Redesigning a helical minibinder against a TetR-family C-terminal domain

This site asks a small protein to cover a greasy helical surface without falling foul of the charges around it. The target is a TetR family transcriptional regulator C-terminal domain-containing protein from Actinomycetes. Its Phe8, Leu15, Tyr16, Val19, Leu47, Leu50 and Ile51 offer apolar surface, while Asp11, Glu18, Arg22 and Asp48 bring charge, and His23 and His43 add polar rings. Every statement about binding here comes from computed structures, not from measurements.

Target sequence: MVTRQRRFYLDAVRLYWEVYERHLKTALDTAPLLPALREILTHPARLDELISDVGVPQGCLVGNTTAELVPQDVEATEVVTRSYRRFTEIITDALRRAQAAGEVTANSSPEAQAQLLLYIVQGLSLVSRAGLDQSAALAAIDTAVDGLRA

The binder is a 93-residue helical minibinder. In the starting model its third helix lay across the middle of the site, with helix 2 near target Leu50, Ile51 and Val54, and helix 4 near Phe8 and Arg22. This was the first baseline.

Starting binder sequence: DDDDDDDDEDAKELAEVIEELIGIILSGSTIEEFLEALREVKEIAQKNGIDDKDIAVILSFFRVFFDFPDDDEPYREPDVEYLRRIIRELDGL

Predicted starting complex, target first:
């Protein structure tokens, strides 16, 4: 990646994450939480399938950056690490609110569940590059979300 | 004459293509309209000599506006302001 195109790429990843983070916070500031969480988790898999013939790279822009540039690119590593941390922080805070409201089970740590959801989302995004079975992806997401219920 | 021997004004500036992209995307409210907008942007960008890697980044970025459920207005004025800021930064490419 040439220096100018690398700066363009990393700036695009940063701005992508800024928009995603704001939407994520807004979408999860709701009660009940779990239907909104399910919708957020399923949208990328559905969109990746629909846009496959347009030439858009499949998968998550942050996850793809991780696979291609981490750990050898220090700046890319900092960008994706921050994105993953902020994702789990936002989800943890939402799960704590839903737990206090009696919607989400008190039997597991909101922090641990947020981390698990990050791994599920990134795993599904990565696998989608090889051709994702949409109904299996939706069933996996339902399983994860159902496991959060009080 | 020899004034037009090397006329190459066929390519648009990246900023103009991206503004057309944003206008097309903001005009759509369904996933099918969004997909058609992405195809049109790709075609315009290719005709204007934008290299395939930059096209891929542009397309990957704009899909973020469909990663979230529509609660009534999937595109809000603050999102438009972020898009315009991104165009200015991409125009420096």
């Amino acid at each position: 990646m040439v220096t100018r195109q690398r700066r363009f790429y990393l700036d695009a990843v940063r701005l992508y994450w800024e928009v995603y983070e704001r939407h994520l916070k807004t979408a999860l500031d709701t009660a009940p939480l779990l239907p909104a969480l399910r919708e957020i988790l399923t949208h990328p898999a559905r969109l990746d399938e629909l846009i496959s013939d347009v030439g858009v790279p499949q998968g998550c822009l942050v996850g793809n950056t991780t696979a291609e540039l981490v750990p050898q690119d220090v700046e890319a590593t900092e960008v994706v690490t921050r994105s993953y941390r902020r994702f789990t922080e936002i989800i943890t805070d939402a799960l704590r609110r839903a737990q206090a409201a009696g919607e989400v089970t008190a039997n597991s740590s909101p922090e641990a569940q947020a981390q698990l959801l990050l791994y599920i989302v990134q795993g599904l995004s990565l696998v989608s590059r090889a051709g994702l079975d949409q109904s299996a992806a939706l069933a996996a997401i339902d399983t994860a979300v159902d496991g959060l219920r009080a | 004459d020899d004034d037009d021997d090397d006329d190459d004004e066929d390519a648009k500036e990246l900023a103009e293509v991206i503004e057309e992209l944003i206008g097309i995307i903001l005009s759509g409210s369904t996933i099918e309209e969004f997909l058609e907008a992405l195809r049109e942007v790709k075609e315009i960008a290719q005709k204007n000599g934008i290299d395939d890697k930059d096209i891929a980044v542009i397309l990957s970025f704009f899909r973020v506006f469909f990663d979230f459920p529509d609660d009534d207005e999937p595109y809000r004025e603050p999102d438009v302001e972020y898009l315009r800021r991104i165009i200015r930064e991409l125009d420096g490419l």

1. The first mutant carried one mutation, R63I, in helix 3. Binder Arg63 packed on target Leu47 and Ile51, formed a salt bridge with Asp48 and hydrogen-bonded to the backbone of Pro57. My read on R63I: probably a loss in affinity. The model no longer settled on a reliable placement, so there were no new contacts to interpret. Losing the charge partner for Asp48 may have contributed. The baseline stayed as it was.

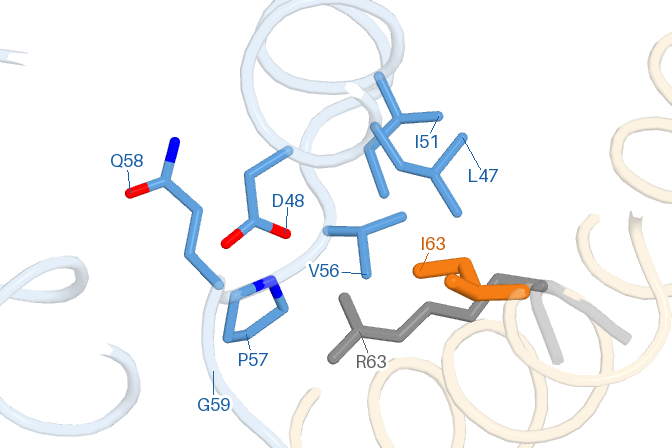
R63I in close-up, with the old side chain in gray, the new one in orange and target residues, including Leu47, Asp48, Ile51 and Pro57, in blue. These views use one predicted model apiece and draw its polar contacts as dashes; the text goes by what most predictions agree on, which may be fewer bonds.

2. The next mutant combined K42R, F61W and R63E. Lys42, in helix 2, hydrogen-bonded to the backbone of target Val54; Phe61, in helix 3, packed on Leu15 and Tyr16; Arg63 made the contacts just described. Under this triple mutant, interaction with the target was predicted to be disfavoured. Again no dependable placement emerged. Glutamate at 63 would put a negative charge where a positive one had faced Asp48, a plausible source of repulsion, though the three mutations cannot be separated. The baseline was kept.

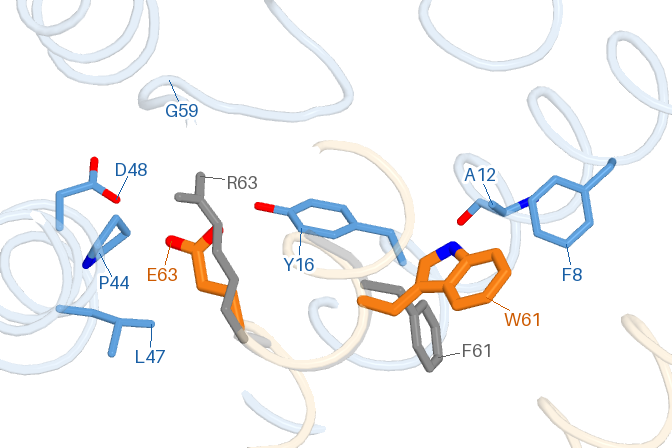
R63E and F61W in close-up, with target Phe8, Ala12, Tyr16, Leu47 and Asp48 among the residues drawn.

3. L90I was tested alone. Leu90, near the end of helix 4, packed on target Phe8. The L90I mutant was predicted to bind less avidly than the baseline, which therefore remained. The binder's position became uncertain. Leucine and isoleucine are equally greasy and similar in size, so the contacts alone do not explain the loss; a difference in side-chain shape is only a possibility.

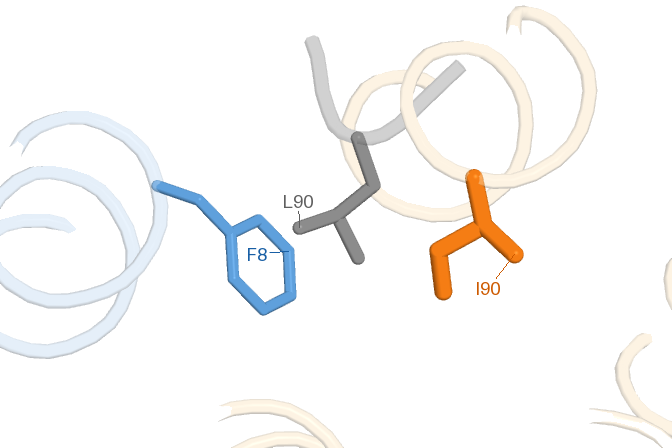
L90I laid onto the earlier design's pose, with target Phe8 drawn.

4. This mutant joined V17A, L35V and I86L. Val17, in helix 1, had no steady contact with the target; Leu35, in helix 2, packed on Ile51; Ile86, in helix 4, only grazed Leu15. My read on the trio: probably a gain in affinity. Leu86 now packed on target Phe8 and Ala12, and binder Tyr75 packed on His23, while Val35 kept only light contact with Leu50, Ile51 and Val54. The added apolar contact from Leu86 is a likely contributor, but the mutations came together. All three were carried into the new baseline.

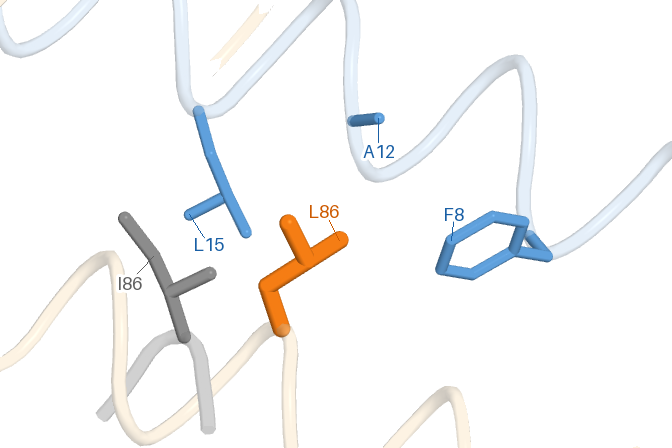
I86L in close-up, with target Phe8, Ala12 and Leu15 drawn.

5. L38N, S60A and R63H followed. Leu38, in helix 2, lightly touched target Val54 and Val56; Ser60, in helix 3, lay near Tyr16, Val56, Pro57 and Leu61; Arg63 still paired with Asp48 and now hydrogen-bonded to the backbone of Pro44. Interaction with the target was predicted to be disfavoured under this mutant. Asn38 packed on Val54, Ala60 on Tyr16 and Leu61, and His63 on Leu47 and Ile51, but the salt bridge was gone. The whole binder also shifted, and Val57 and Ile58 lost their packing on Phe8. That lost apolar contact may have outweighed the local gains. The baseline was unchanged.

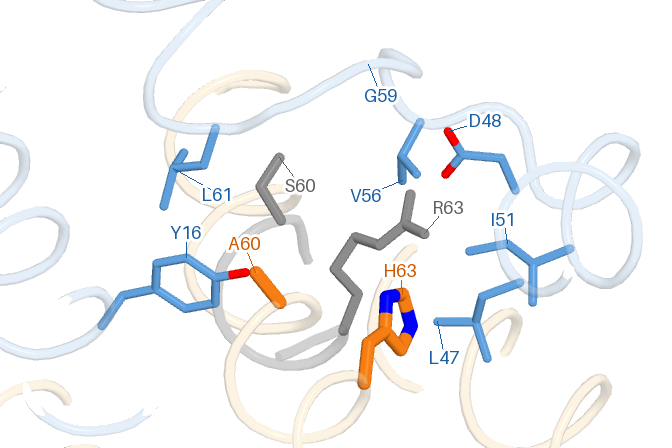
R63H and S60A in close-up, with target Tyr16, Leu47, Asp48, Ile51 and Leu61 among the residues drawn.

6. Next came F68Y, P69R and D79E. Phe68, in the loop after helix 3, packed on target Tyr20, His23, Leu24 and Ile40; neighbouring Pro69 packed on Glu39 and His43; Asp79, in helix 4, formed a salt bridge with Arg22 and also hydrogen-bonded to and packed on His23. The triple mutant was expected to bind less avidly than the baseline, which was retained. Tyr68 kept much of its packing and its backbone hydrogen-bonded to His23. Glu79 held the salt bridge but lost His23, Arg69 had only slight contact with His23, and Asp54, Val57 and Ile58 all came away from Phe8. Weaker apolar packing there is a reasonable suspect.

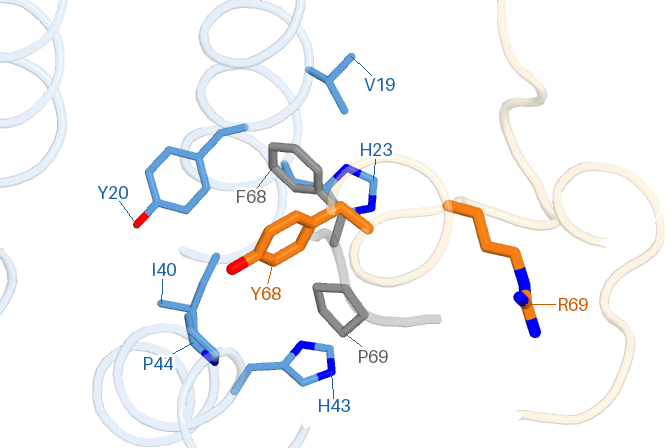
F68Y and P69R, with the old binder laid onto the new pose and target Tyr20, His23, Ile40 and His43 among the residues drawn.

7. S60T, V64L and D79E were then combined. Ser60 made its light contacts around Tyr16 and Leu61, Val64 in helix 3 packed on target Tyr16, Val19 and Tyr20, and Asp79 engaged Arg22 and His23. My read on this combination: probably a loss in affinity. The model could not place the binder reliably, so the contacts do not show which mutation did the damage. The baseline stood.

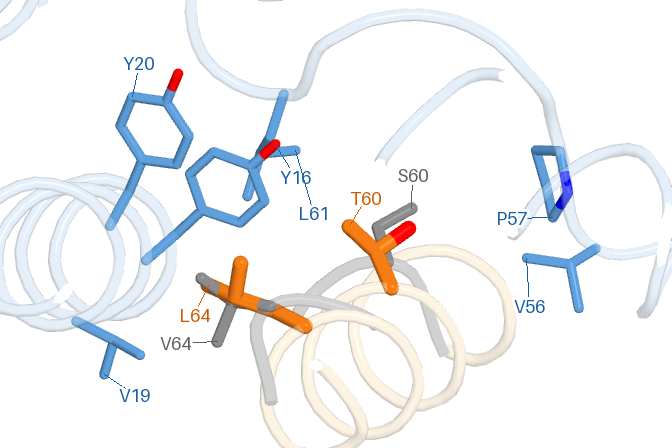
V64L and S60T in close-up, with target Tyr16, Val19, Tyr20 and Leu61 among the residues drawn.

8. L38I, D54N and A56D came next. Leu38 had its light contact with Val54 and Val56; Asp54, at the start of helix 3, hydrogen-bonded to target Gln5 and packed on Phe8; Ala56 packed on Pro57. Under this mutant, interaction with the target was predicted to be disfavoured. Ile38 packed on Val56 and Asp56 still packed on Pro57, but Asn54 kept only packing on Gln5. Elsewhere, Lys42 lost its hydrogen bond to the backbone of Val54 and Tyr75 its packing on His23. Placing a charge beside apolar Pro57 may have been unfavourable. The baseline was kept.

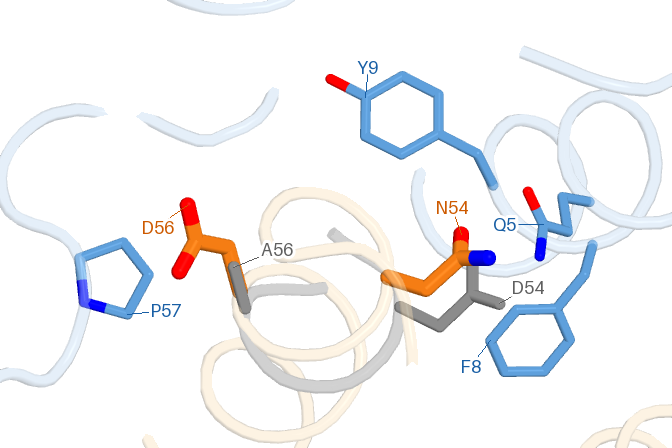
D54N and A56D in close-up, with target Gln5, Phe8, Tyr9 and Pro57 drawn.

9. This mutant carried F61V, R63I and Y82E. Phe61 packed on target Leu15 and Tyr16; Arg63 packed on Leu47 and Ile51, paired with Asp48 and hydrogen-bonded to the backbone of Pro44; Tyr82, in helix 4, packed on Leu15, Glu18 and Val19. The triple mutant was predicted to bind far more avidly than the baseline. Val61 packed on Ala12 and Leu15, Ile63 on Leu47, Ile51 and Val56, and Phe65 and Leu83 both gained Leu15. Glu82 kept Leu15 despite sitting near like-charged Glu18. Better apolar packing around Leu15 may have paid for the lost salt bridge. R63I alone had failed in the starting design, so it cannot claim the credit by itself. All three mutations entered the baseline.

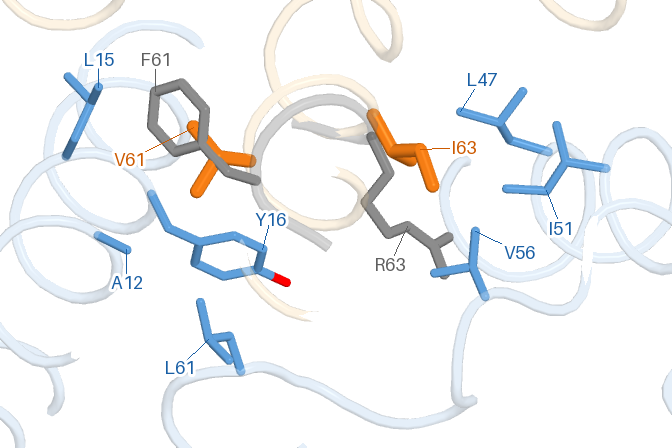
R63I and F61V in close-up, with target Ala12, Leu15, Leu47, Ile51 and Val56 among the residues drawn.

10. F65I, F68Y and R76M were made together. Phe65, in helix 3, packed on target Leu15 and Val19; Phe68 now packed on His23 and Ile40; Arg76, in the loop before helix 4, had no steady contact. My read on this mutant: probably a loss in affinity. Ile65 kept Val19 but not Leu15, Tyr68 was left with slight contact to His43, and Met76 gained nothing. Isoleucine's smaller side chain may cover this surface less fully than phenylalanine. The baseline remained.

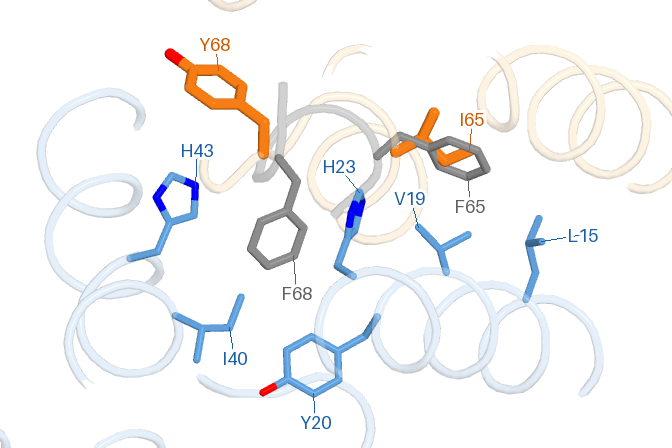
F68Y and F65I in close-up, with target Leu15, Val19, His23, Ile40 and His43 among the residues drawn.

11. F68H was tested alone, replacing the loop phenylalanine that packed on target His23 and Ile40. Under F68H, interaction with the target was predicted to be favoured. His68 kept His23 but gave up Ile40. Around it, Pro69 packed on His23 and Ala27, and Tyr75 hydrogen-bonded to His23. The smaller, more polar ring may suit this mixed patch better. F68H joined the baseline.

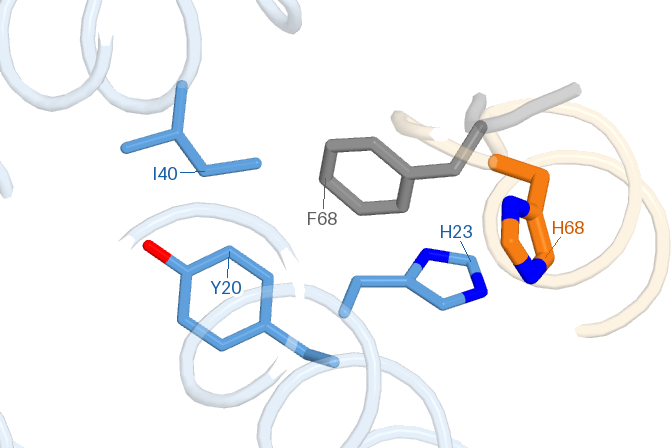
F68H in close-up, with target Tyr20, His23 and Ile40 drawn.

12. A56D, V57T and E89A followed. Ala56 packed on Pro57; Val57, beside it in helix 3, packed on target Phe8, Tyr9 and Leu61; Glu89, in helix 4, packed on Phe8 and Asp11 despite sharing Asp11's charge. This mutant was predicted to bind far less avidly than the baseline, which was kept. Asp56 still packed on Pro57, Thr57 lost Leu61, and Ala89 kept only Phe8. Asp67 also lost its contacts with His43 and Leu47. More polar side chains at 56 and 57 may suit this apolar surface poorly. Removing the like charge at 89 did not rescue the combination.

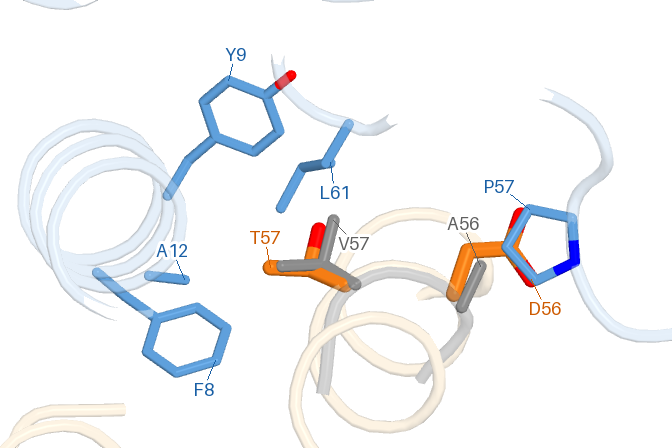
V57T and A56D in close-up, with target Phe8, Tyr9, Pro57 and Leu61 among the residues drawn.

13. V64L was now tested alone. Val64 packed on target Tyr16, Val19 and Tyr20, and its backbone hydrogen-bonded to His23. My read on V64L: probably a loss in affinity. Leu64 kept all three packing contacts, but the backbone hydrogen bond disappeared. The bulkier side chain may have disturbed that close approach. The baseline did not change.

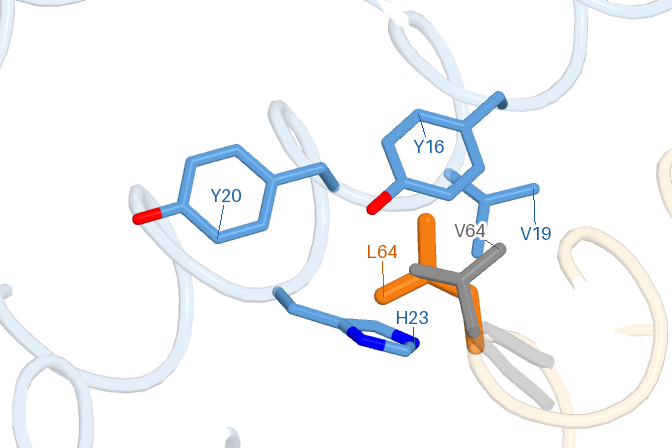
V64L in close-up, with target Tyr16, Val19, Tyr20 and His23 drawn.

14. V64N, D67T and D70L were combined. Val64 had the contacts just described; Asp67, in the following loop, hydrogen-bonded to His23 through its backbone and to His43, and packed on His43 and Leu47; Asp70 barely reached Thr26. Interaction with the target was predicted to be disfavoured. Asn64 gained a hydrogen bond to the backbone of Tyr16 but lost Tyr20, Thr67 packed only on His23, and Leu70 packed on His43 and Arg46. His68 and Pro69 lost their packing on His23. Swapping apolar valine for polar asparagine may have weakened the packing. The baseline was retained.

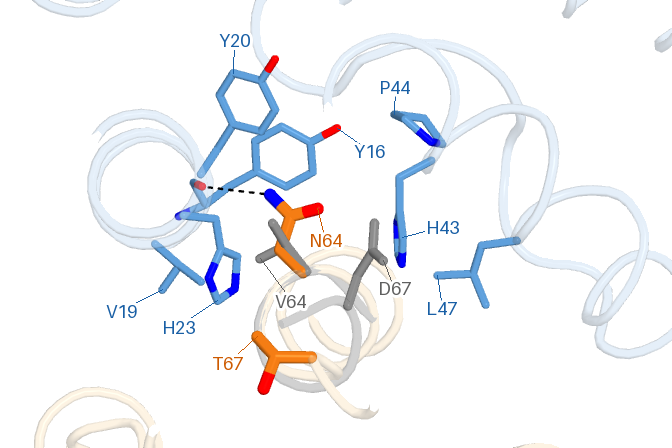
V64N and D67T in close-up, with target Tyr16, Val19, Tyr20, His23 and His43 among the residues drawn.

15. K53I, F65A and E89D were made together. Lys53, at the start of helix 3, only brushed target Glu68; Phe65 packed on Leu15 and Val19; Glu89 packed on Phe8 and Asp11. The triple mutant was predicted to bind far less avidly than the baseline, which again stood. No trustworthy placement was found. Alanine removes the whole aromatic ring at 65, a likely contributor, but the other two mutations cannot be cleared.

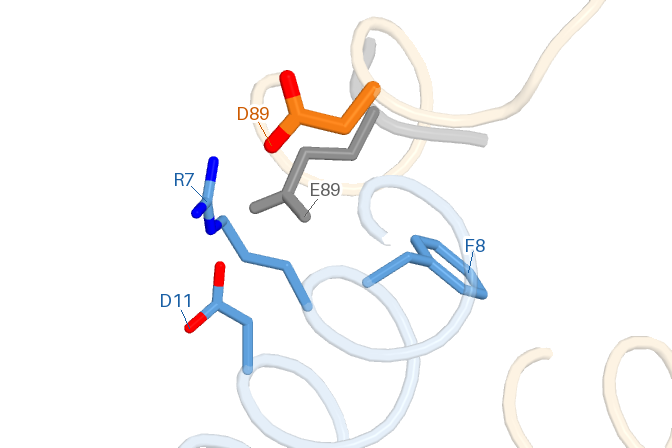
E89D in close-up, with target Arg7, Phe8 and Asp11 drawn.

The overall best was therefore the F68H mutant, which also carried V17A, L35V, I86L, F61V, R63I and Y82E. It was predicted to bind far better than the starting design, with a confidently modelled interface.

Final binder sequence: DDDDDDDDEDAKELAEAIEELIGIILSGSTIEEFVEALREVKEIAQKNGIDDKDIAVILSVFIVFFDHPDDDEPYREPDVEELRRLIRELDGL

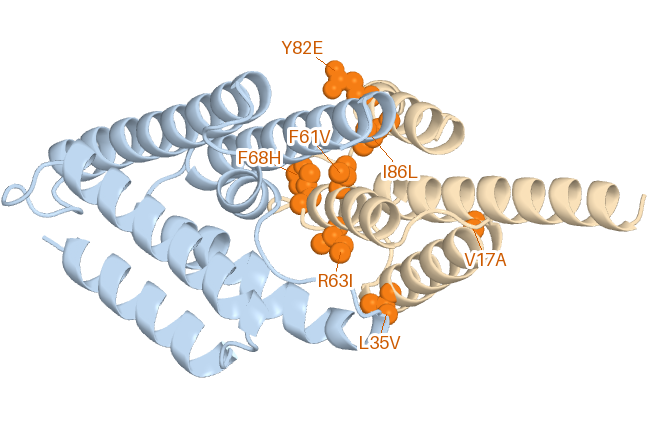
The whole final complex, with the target in pale blue, the binder in pale orange and the side chains that differ from the start shown as orange spheres.

What this target wants, as far as the predictions show, is a continuous apolar face on helix 3, backed by helix 4. They favor valine at 64: leucine lost when tested alone, and asparagine lost in company. They also favor phenylalanine at 65 over isoleucine or alanine, though both of those were tested only in combinations. Valine at 61 and isoleucine at 63 worked together with Glu82, facing target Ala12, Leu15, Leu47 and Ile51. Ile63 should not be treated as a safe change by itself, and glutamate or histidine there appeared only in losing mutants.

On helix 4, leucine at 90 is favored against target Phe8, and leucine at 86 is a promising partner, though it arrived with two other mutations. Asp79 pairs with Arg22; glutamate kept that pairing in one model, yet both mutants carrying it lost. In the loop, histidine at 68 has the clearest support, beside target His23, while tyrosine there lost twice in company. The predictions advise caution with polar or charged replacements at 56 and 57, near target Pro57 and Phe8, and with changes to Asp67 or Glu89, although none of these was tested alone.